A partly helical surface that mixes charged side chains with aliphatic ones poses a double problem: a binder must cover the nonpolar groups without stranding the charges away from water. Here a nanobody faced such a site on a DUF4351 domain-containing protein from Syntrophobacteraceae bacterium CG2_30_61_12. All structures and binding effects were computed, not measured.

Target sequence: MPTIAEVLQQEARQQGLQQGLQQGLQQGLVQQARENVLDVLKARFGEVPQALVERVNAVADLASLKVLHRRAIIAESPAAFEQTLELPLD

Starting nanobody: QVQLQESGGGLVQPGGSLRLSCAASGSISSYYQLGWYRQPPGKQREWVATIDRNGGTQYADSVKGRFAISRDNAKNTVYLQMNDLKPEDTAVYYCNAWGSGGSSWGQGTQVTVSS

A model of the two together, with the target as the first chain:
Amino acid sequence: MPTIAEVLQQEARQQGLQQGLQQGLQQGLVQQARENVLDVLKARFGEVPQALVERVNAVADLASLKVLHRRAIIAESPAAFEQTLELPLD
Amino acid sequence: QVQLQESGGGLVQPGGSLRLSCAASGSISSYYQLGWYRQPPGKQREWVATIDRNGGTQYADSVKGRFAISRDNAKNTVYLQMNDLKPEDTAVYYCNAWGSGGSSWGQGTQVTVSS
Repeated sequence: MPTIAEVLQQEARQQGLQQGLQQGLQQGLVQQARENVLDVLKARFGEVPQALVERVNAVADLASLKVLHRRAIIAESPAAFEQTLELPLD
Repeated sequence: QVQLQESGGGLVQPGGSLRLSCAASGSISSYYQLGWYRQPPGKQREWVATIDRNGGTQYADSVKGRFAISRDNAKNTVYLQMNDLKPEDTAVYYCNAWGSGGSSWGQGTQVTVSS
């Protein structure tokens, strides 16, 4: 029969594993969303300036990346897309 | 949206050094990216360096190895250490904070590299 200490250690281990899995899934979704924005820009305009690549890659939340994705679809040029970054992302 | 104020610009001889500071009116820890841009005389503003939330840094090719960006979240300040300065580094240097509310820009500080 496990001790109280052993039960608490097992619960902490399981909680840590679940938190790590959730963080990994969220990071993967964010990374995919960044790649989607950059892929649209590359498909439409070819090479994307490094400064702009770094701005997209710095965004950490899916809601903002969804806004950037739509802006990348409608922008007239990479410069036009970059100018929209002066505006709030939702 | 934070307010940004650059300082530390001035006149320096080629090969010299300057350290620029950018003081923010509030917390900078939540921004995706902080950065430095510059506008040389008669030219468009160009990217110099950025630092992200995790401390990752990126530099324009023209300044790699000579410039270093850093931040101090406790002081809400971003720095640009500029070494081995060249006449082509002459520009107004602007600080930028990039986040979900858009970009915030400072008013700029003049750096002049002249013999």

Each trial changed one binder residue in the parent sequence, the best design at that point. Numbering ran sequentially along each chain, without an antibody scheme.

Trial 1 put phenylalanine in place of Trp98 in CDR3, which lay against target Arg55, Val59, Leu85 and Leu89 and hydrogen-bonded to the Arg55 backbone. The change seemed to help predicted binding and was kept. Phenylalanine gave up the hydrogen bond but touched the same residues, suggesting that the smaller ring fitted better. Binder Tyr32 also reached target Ala60, while binder Ser103 traded its bond to Arg55 for a backbone bond with Leu85 and contact with target Glu86.

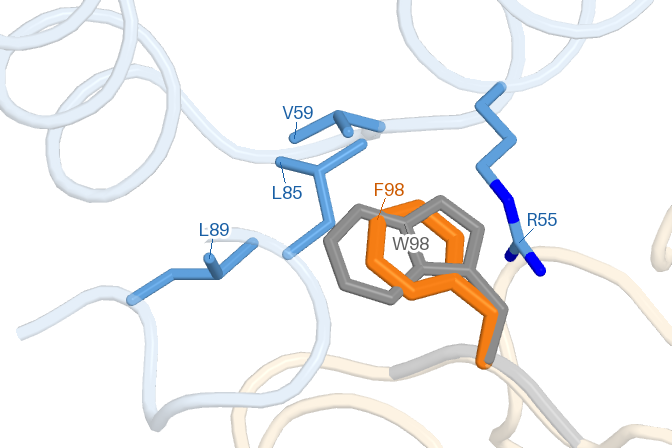
Phenylalanine (orange) in place of Trp98 (gray), with target Arg55, Val59, Leu85 and Leu89 (blue). The close-ups each come from a single predicted structure, whose polar contacts are dashed; only those that persist from model to model count as bonds in the text.

Trial 2 put arginine in place of Ser100 in CDR3, whose backbone hydrogen-bonded to that of target Leu89. Once arginine was introduced, the modelled interaction strengthened, and the change was carried forward. The backbone bond survived, and a new salt bridge with target Asp61 probably supplied the gain.

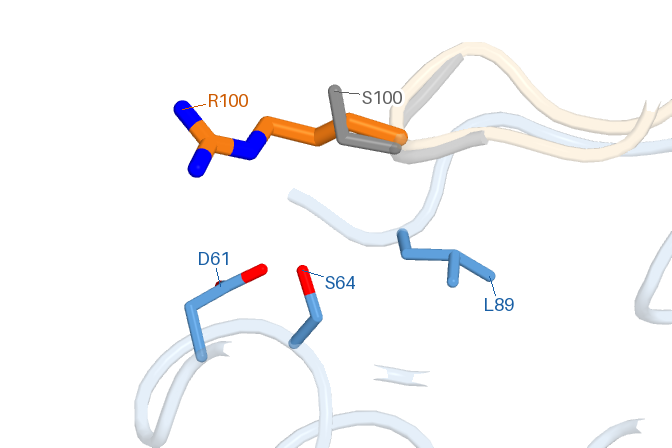
Arginine in place of Ser100, with target Asp61, Ser64 and Leu89.

Trial 3 tested isoleucine in place of Tyr32 in CDR1, which covered target Ala58, Val59 and Ala60 and hydrogen-bonded to Asp61 and Ser64. Isoleucine was predicted to make the nanobody a far looser binder than the parent sequence. No reliable complex emerged, perhaps because isoleucine offered neither a broad ring nor a polar tip.

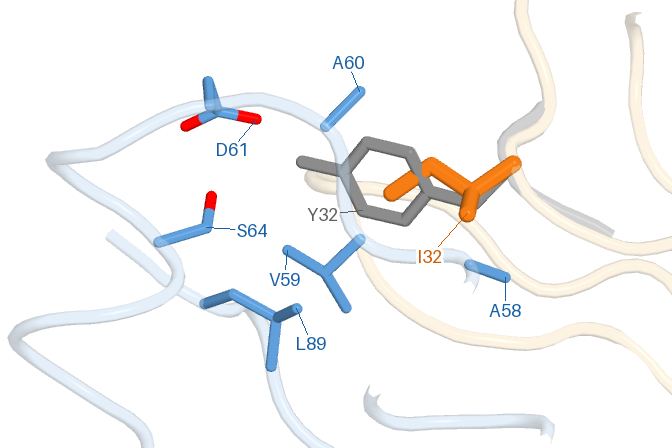
Isoleucine in place of Tyr32, overlaid on the parent pose near target Ala58 to Asp61.

Trial 4 put asparagine in place of Phe98, which rested on target Arg55, Val59, Leu85 and Leu89. The change seemed to hurt predicted binding severely. The nanobody could not be placed with confidence; a small amide presumably suited this largely aliphatic patch poorly.

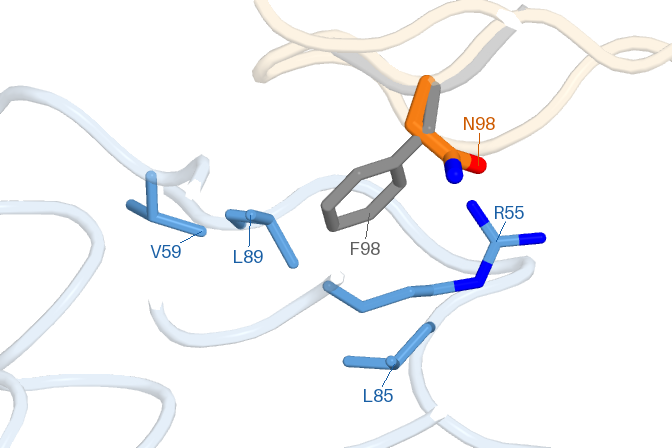
Asparagine in place of Phe98, overlaid on the parent pose near target Val59 and Leu85.

Trial 5 tried aspartate in place of Phe98, against the same patch. With aspartate introduced, the computed interaction weakened greatly, leaving no dependable pose. The cost of burying a carboxylate likely outweighed any attraction to target Arg55.

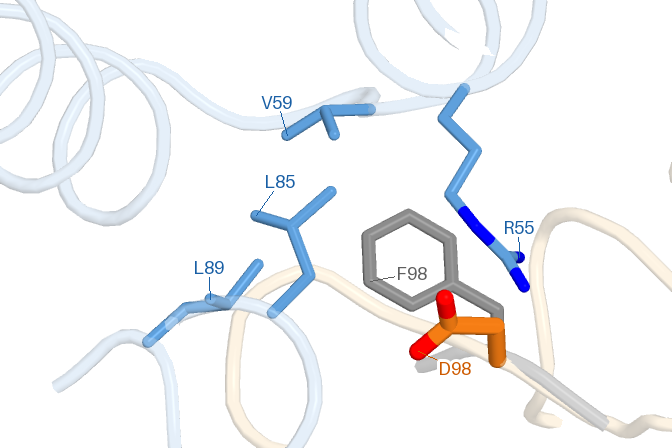
Aspartate in place of Phe98, overlaid on the parent pose near target Arg55 and Val59.

Trial 6 put leucine in place of Phe98, the ring contacting target Arg55 and its aliphatic neighbours. Leucine made for a looser predicted binder than the parent sequence. It touched Arg55 but not Val59, Leu85 or Leu89, suggesting that hydrophobicity without the ring's shape was insufficient. Binder Gln33 and Tyr37 also lost hydrogen bonds to Arg55, although Ser103 regained its own.

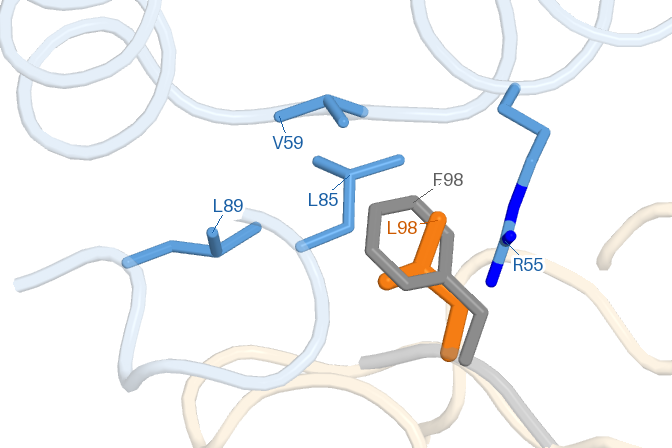
Leucine in place of Phe98, with target Arg55, Val59, Leu85 and Leu89.

Trial 7 tested arginine in place of Tyr32, the hydrogen-bond partner of target Asp61 and Ser64. The change appeared to hurt modelled binding badly. The binding geometry was uncertain, and a charge complementary to Asp61 apparently could not replace the phenol ring.

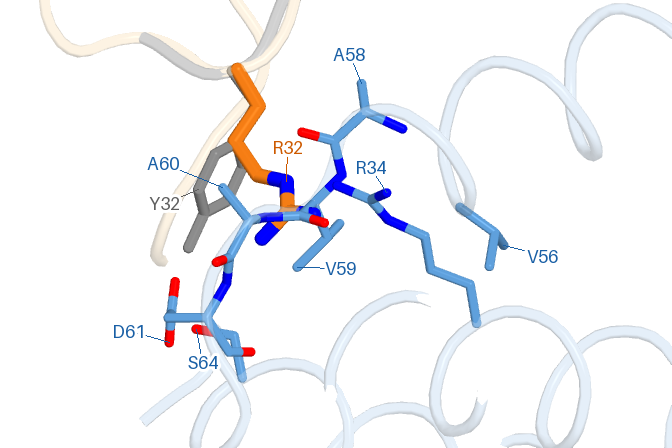
Arginine in place of Tyr32, overlaid on the parent pose near target Asp61 and Ser64.

Trial 8 put glycine in place of Gln58 in CDR2, which leaned on target Glu54. Once glycine was introduced, the predicted interaction strengthened, and this variant became the parent sequence. Glycine scarcely reached Glu54, but binder framework residue Trp47 now settled against it, possibly because room had opened. Binder Ser103 lost its backbone bond with target Leu85.

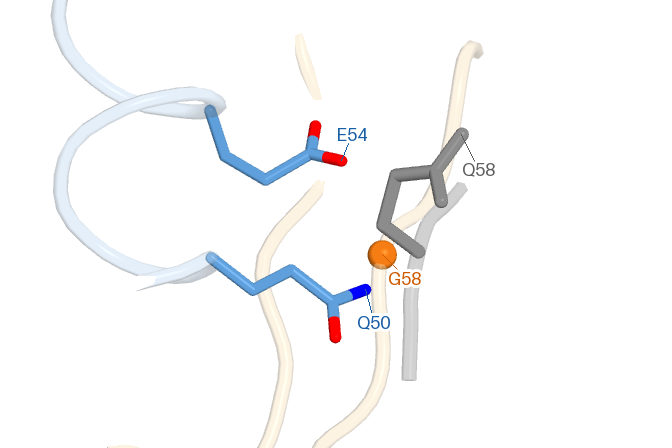
Glycine in place of Gln58, with target Gln50 and Glu54.

Trial 9 tried tyrosine in place of Arg100, which paired with target Asp61 and bonded to the Leu89 backbone. Tyrosine was expected to make the nanobody a much looser binder than the parent sequence. No trustworthy pose was found. Removing the charge probably contributed, and the rigid ring may also have fitted poorly.

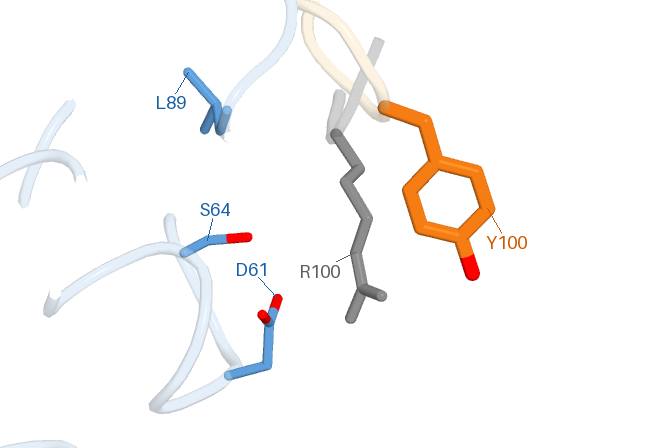
Tyrosine in place of Arg100, overlaid on the parent pose near target Asp61 and Leu89.

Trial 10 put glutamine in place of Arg53 in CDR2, which only grazed target Ala60. The change seemed to do essentially nothing to predicted binding and was not kept. Glutamine made equally marginal contact, consistent with a peripheral position.

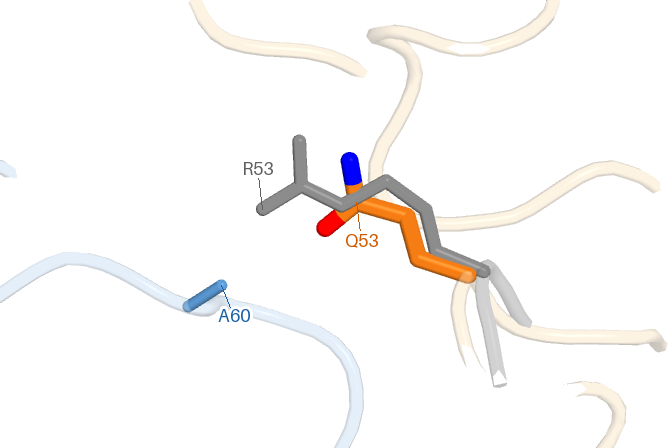
Glutamine in place of Arg53, with target Ala60.

Trial 11 tested glycine in place of Ser103 in CDR3, which sat against target Glu86. Once glycine was introduced, the modelled interaction weakened. A backbone bond with target Leu85 returned, but the Glu86 contact disappeared; that loss, or added loop flexibility, may have cost more than the bond repaid.

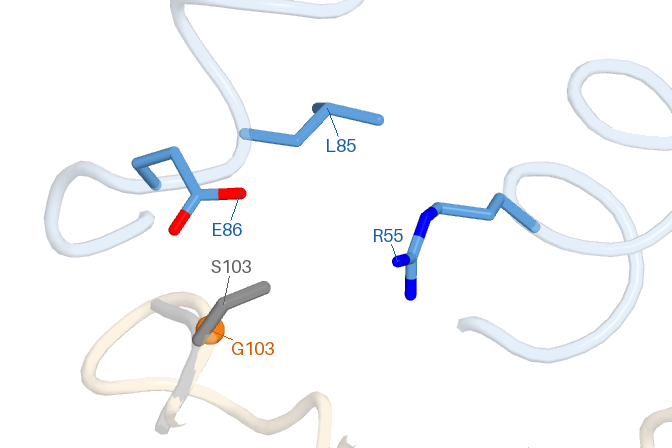
Glycine in place of Ser103, with target Arg55, Leu85 and Glu86.

Trial 12 put glycine in place of Arg100, the partner of target Asp61 and Leu89. Glycine gave a looser predicted binder than the parent sequence. The backbone bond to Leu89 persisted without the salt bridge, supporting a role for the charge, although binder Trp105 also stopped packing against target Glu86.

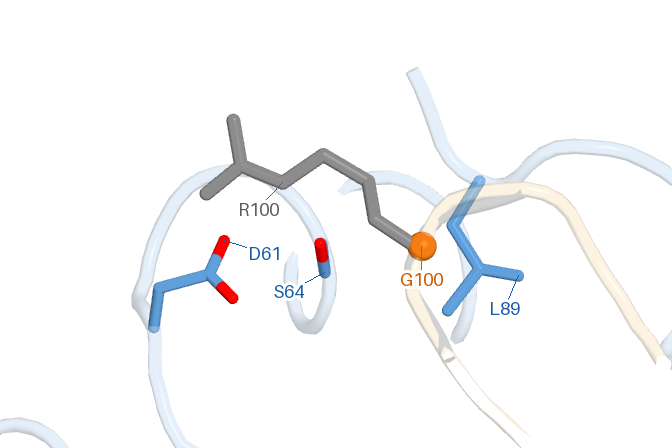
Glycine in place of Arg100, with target Asp61, Ser64 and Leu89.

Trial 13 tried tyrosine in place of Thr50 in CDR2, which lightly brushed target Glu54. The change seemed to hurt computed binding greatly, and no convincing complex formed. Losing so faint a contact could hardly explain this; the larger ring may have crowded the interface.

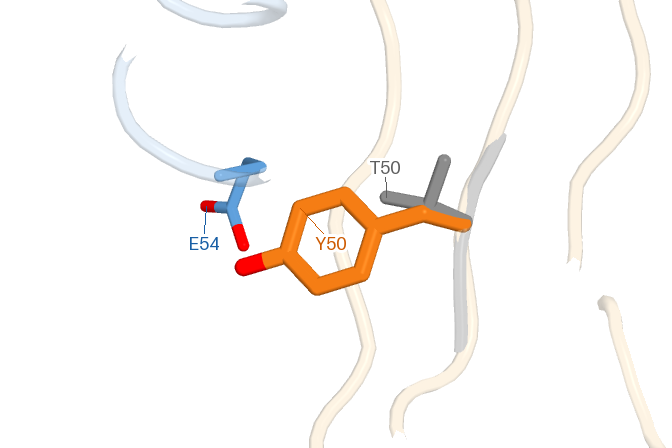
Tyrosine in place of Thr50, overlaid on the parent pose near target Glu54.

Trial 14 put leucine in place of Gln33 in CDR1, which hydrogen-bonded to target Arg55 and the Glu54 backbone while resting on Arg55 and Ala58. With leucine introduced, the predicted interaction weakened sharply and the pose became unreliable. Leucine's side chain, similar in size but unable to hydrogen-bond, probably left those polar groups unsatisfied.

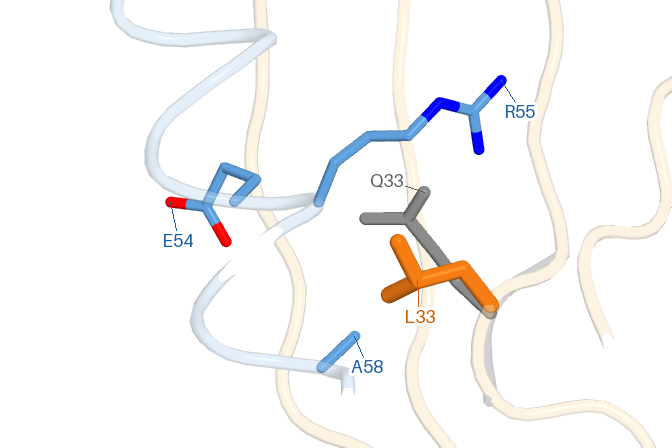
Leucine in place of Gln33, overlaid on the parent pose near target Glu54, Arg55 and Ala58.

Trial 15 tested asparagine in place of Tyr32, which stretched across target Ala58 to Asp61 and reached Ser64. Asparagine was predicted to make a far looser binder than the parent sequence. The complex was poorly defined; though polar, asparagine was likely too short to span that surface.

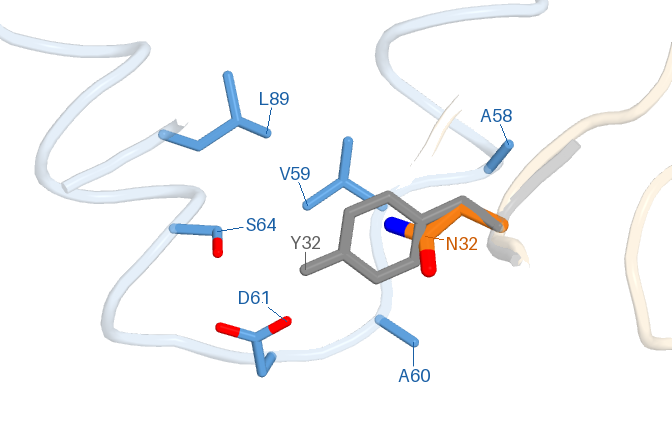
Asparagine in place of Tyr32, overlaid on the parent pose near target Ala58, Asp61 and Ser64.

Trial 16 put methionine in place of Phe98, which nestled among target Arg55, Val59, Leu85 and Leu89. The change appeared to hurt predicted binding severely. No clear binding mode remained, suggesting that a flexible chain could not substitute for a flat ring.

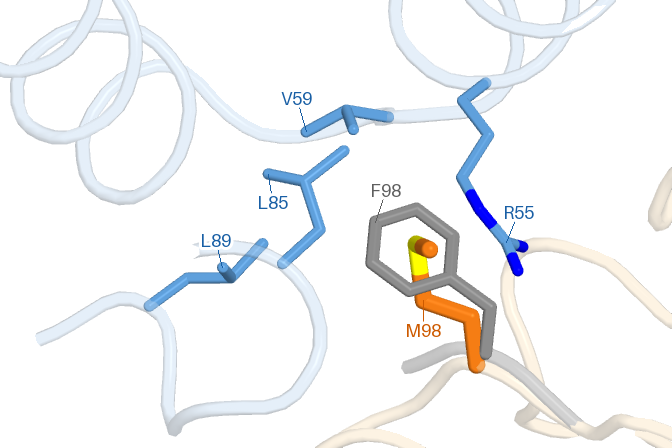
Methionine in place of Phe98, overlaid on the parent pose near target Val59, Leu85 and Leu89.

Trial 17 tried arginine in place of Phe98, amid those same target residues. Once arginine was introduced, the computed interaction weakened drastically, with no credible pose. A positive charge was probably unwelcome beside target Arg55 and the leucines.

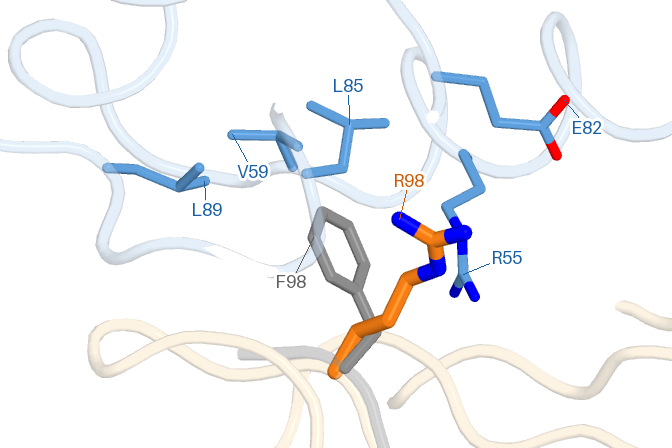
Arginine in place of Phe98, overlaid on the parent pose near target Arg55, Glu82 and Leu85.

Trial 18 again put arginine in place of Tyr32, which contacted target Ala58 to Asp61 and Ser64, now in the parent sequence carrying Gly58. Arginine made the nanobody a far looser predicted binder. This time a pose emerged, in which it touched Val59, formed a salt bridge with Asp61 and hydrogen-bonded to Ser64. Contacts with Ala58 and Ala60 were lost, as was the packing of binder Trp105 against target Glu86, and the ion pair apparently could not compensate.

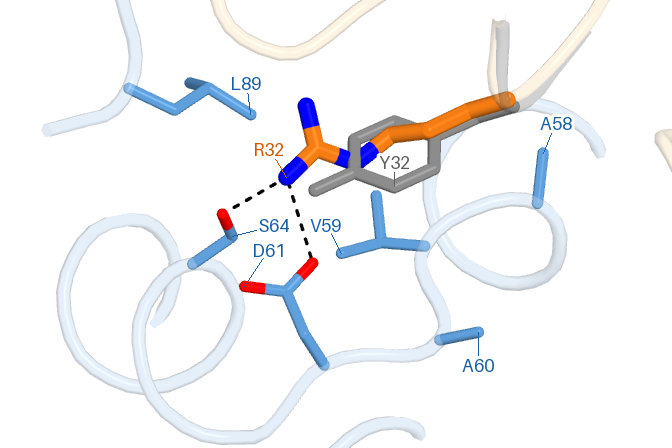
Arginine in place of Tyr32, with target Ala58 to Asp61 and Ser64.

Trial 19 put isoleucine in place of Phe98, which covered target Arg55, Val59, Leu85 and Leu89. The change seemed to hurt modelled binding greatly. The nanobody's placement was uncertain, perhaps because a short, β-branched side chain could not fill the ring's space.

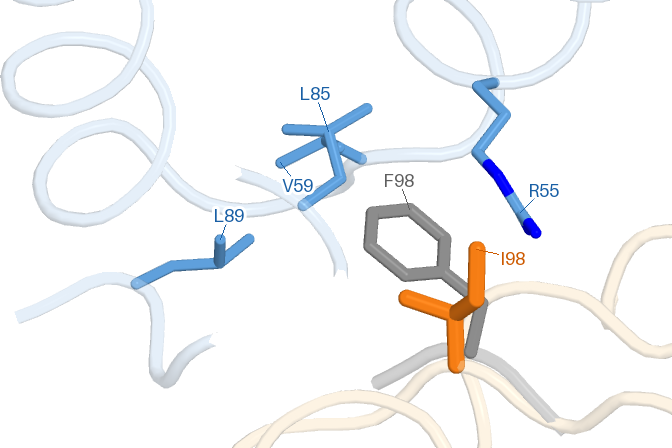
Isoleucine in place of Phe98, overlaid on the parent pose near target Arg55, Val59 and Leu89.

The best design combined phenylalanine in place of Trp98, arginine in place of Ser100 and glycine in place of Gln58. It was predicted to bind far better than the starting nanobody, through a confidently modelled interface.

Final sequence: QVQLQESGGGLVQPGGSLRLSCAASGSISSYYQLGWYRQPPGKQREWVATIDRNGGTGYADSVKGRFAISRDNAKNTVYLQMNDLKPEDTAVYYCNAFGRGGSSWGQGTQVTVSS

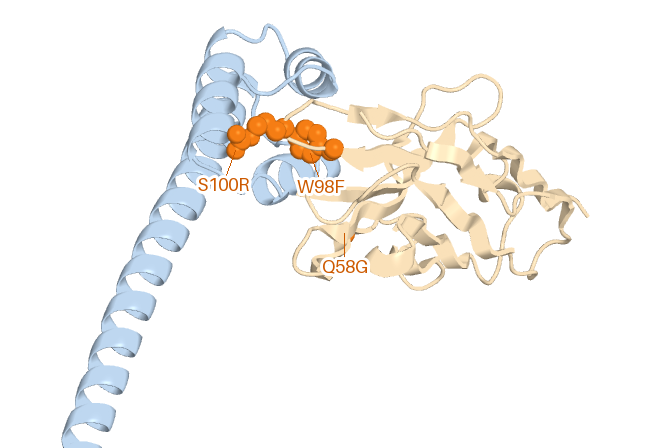
The final complex, with the target pale blue, the binder pale orange and side chains that differ from the start as orange spheres.

Overall, the predictions favored two aromatic anchors on the binder: phenylalanine at 98, against target Arg55, Val59, Leu85 and Leu89, and tyrosine at 32, covering target Ala58 to Ala60 while hydrogen-bonding to Asp61 and Ser64. Around these they favored glutamine at 33 for target Glu54 and Arg55, arginine at 100 for Asp61, serine over glycine at 103 beside Glu86, and glycine over glutamine at 58. Binder Tyr37 and Asn96 bonded to target Arg55, binder Trp47 lay on target Gln50, Ala51 and Glu54, and binder Trp105 engaged target Glu86, but none of these binder positions was varied. The predictions disfavored every nonaromatic replacement tried at 32 or 98, leucine at 33, loss of the charge at 100 and a bulky ring at 50.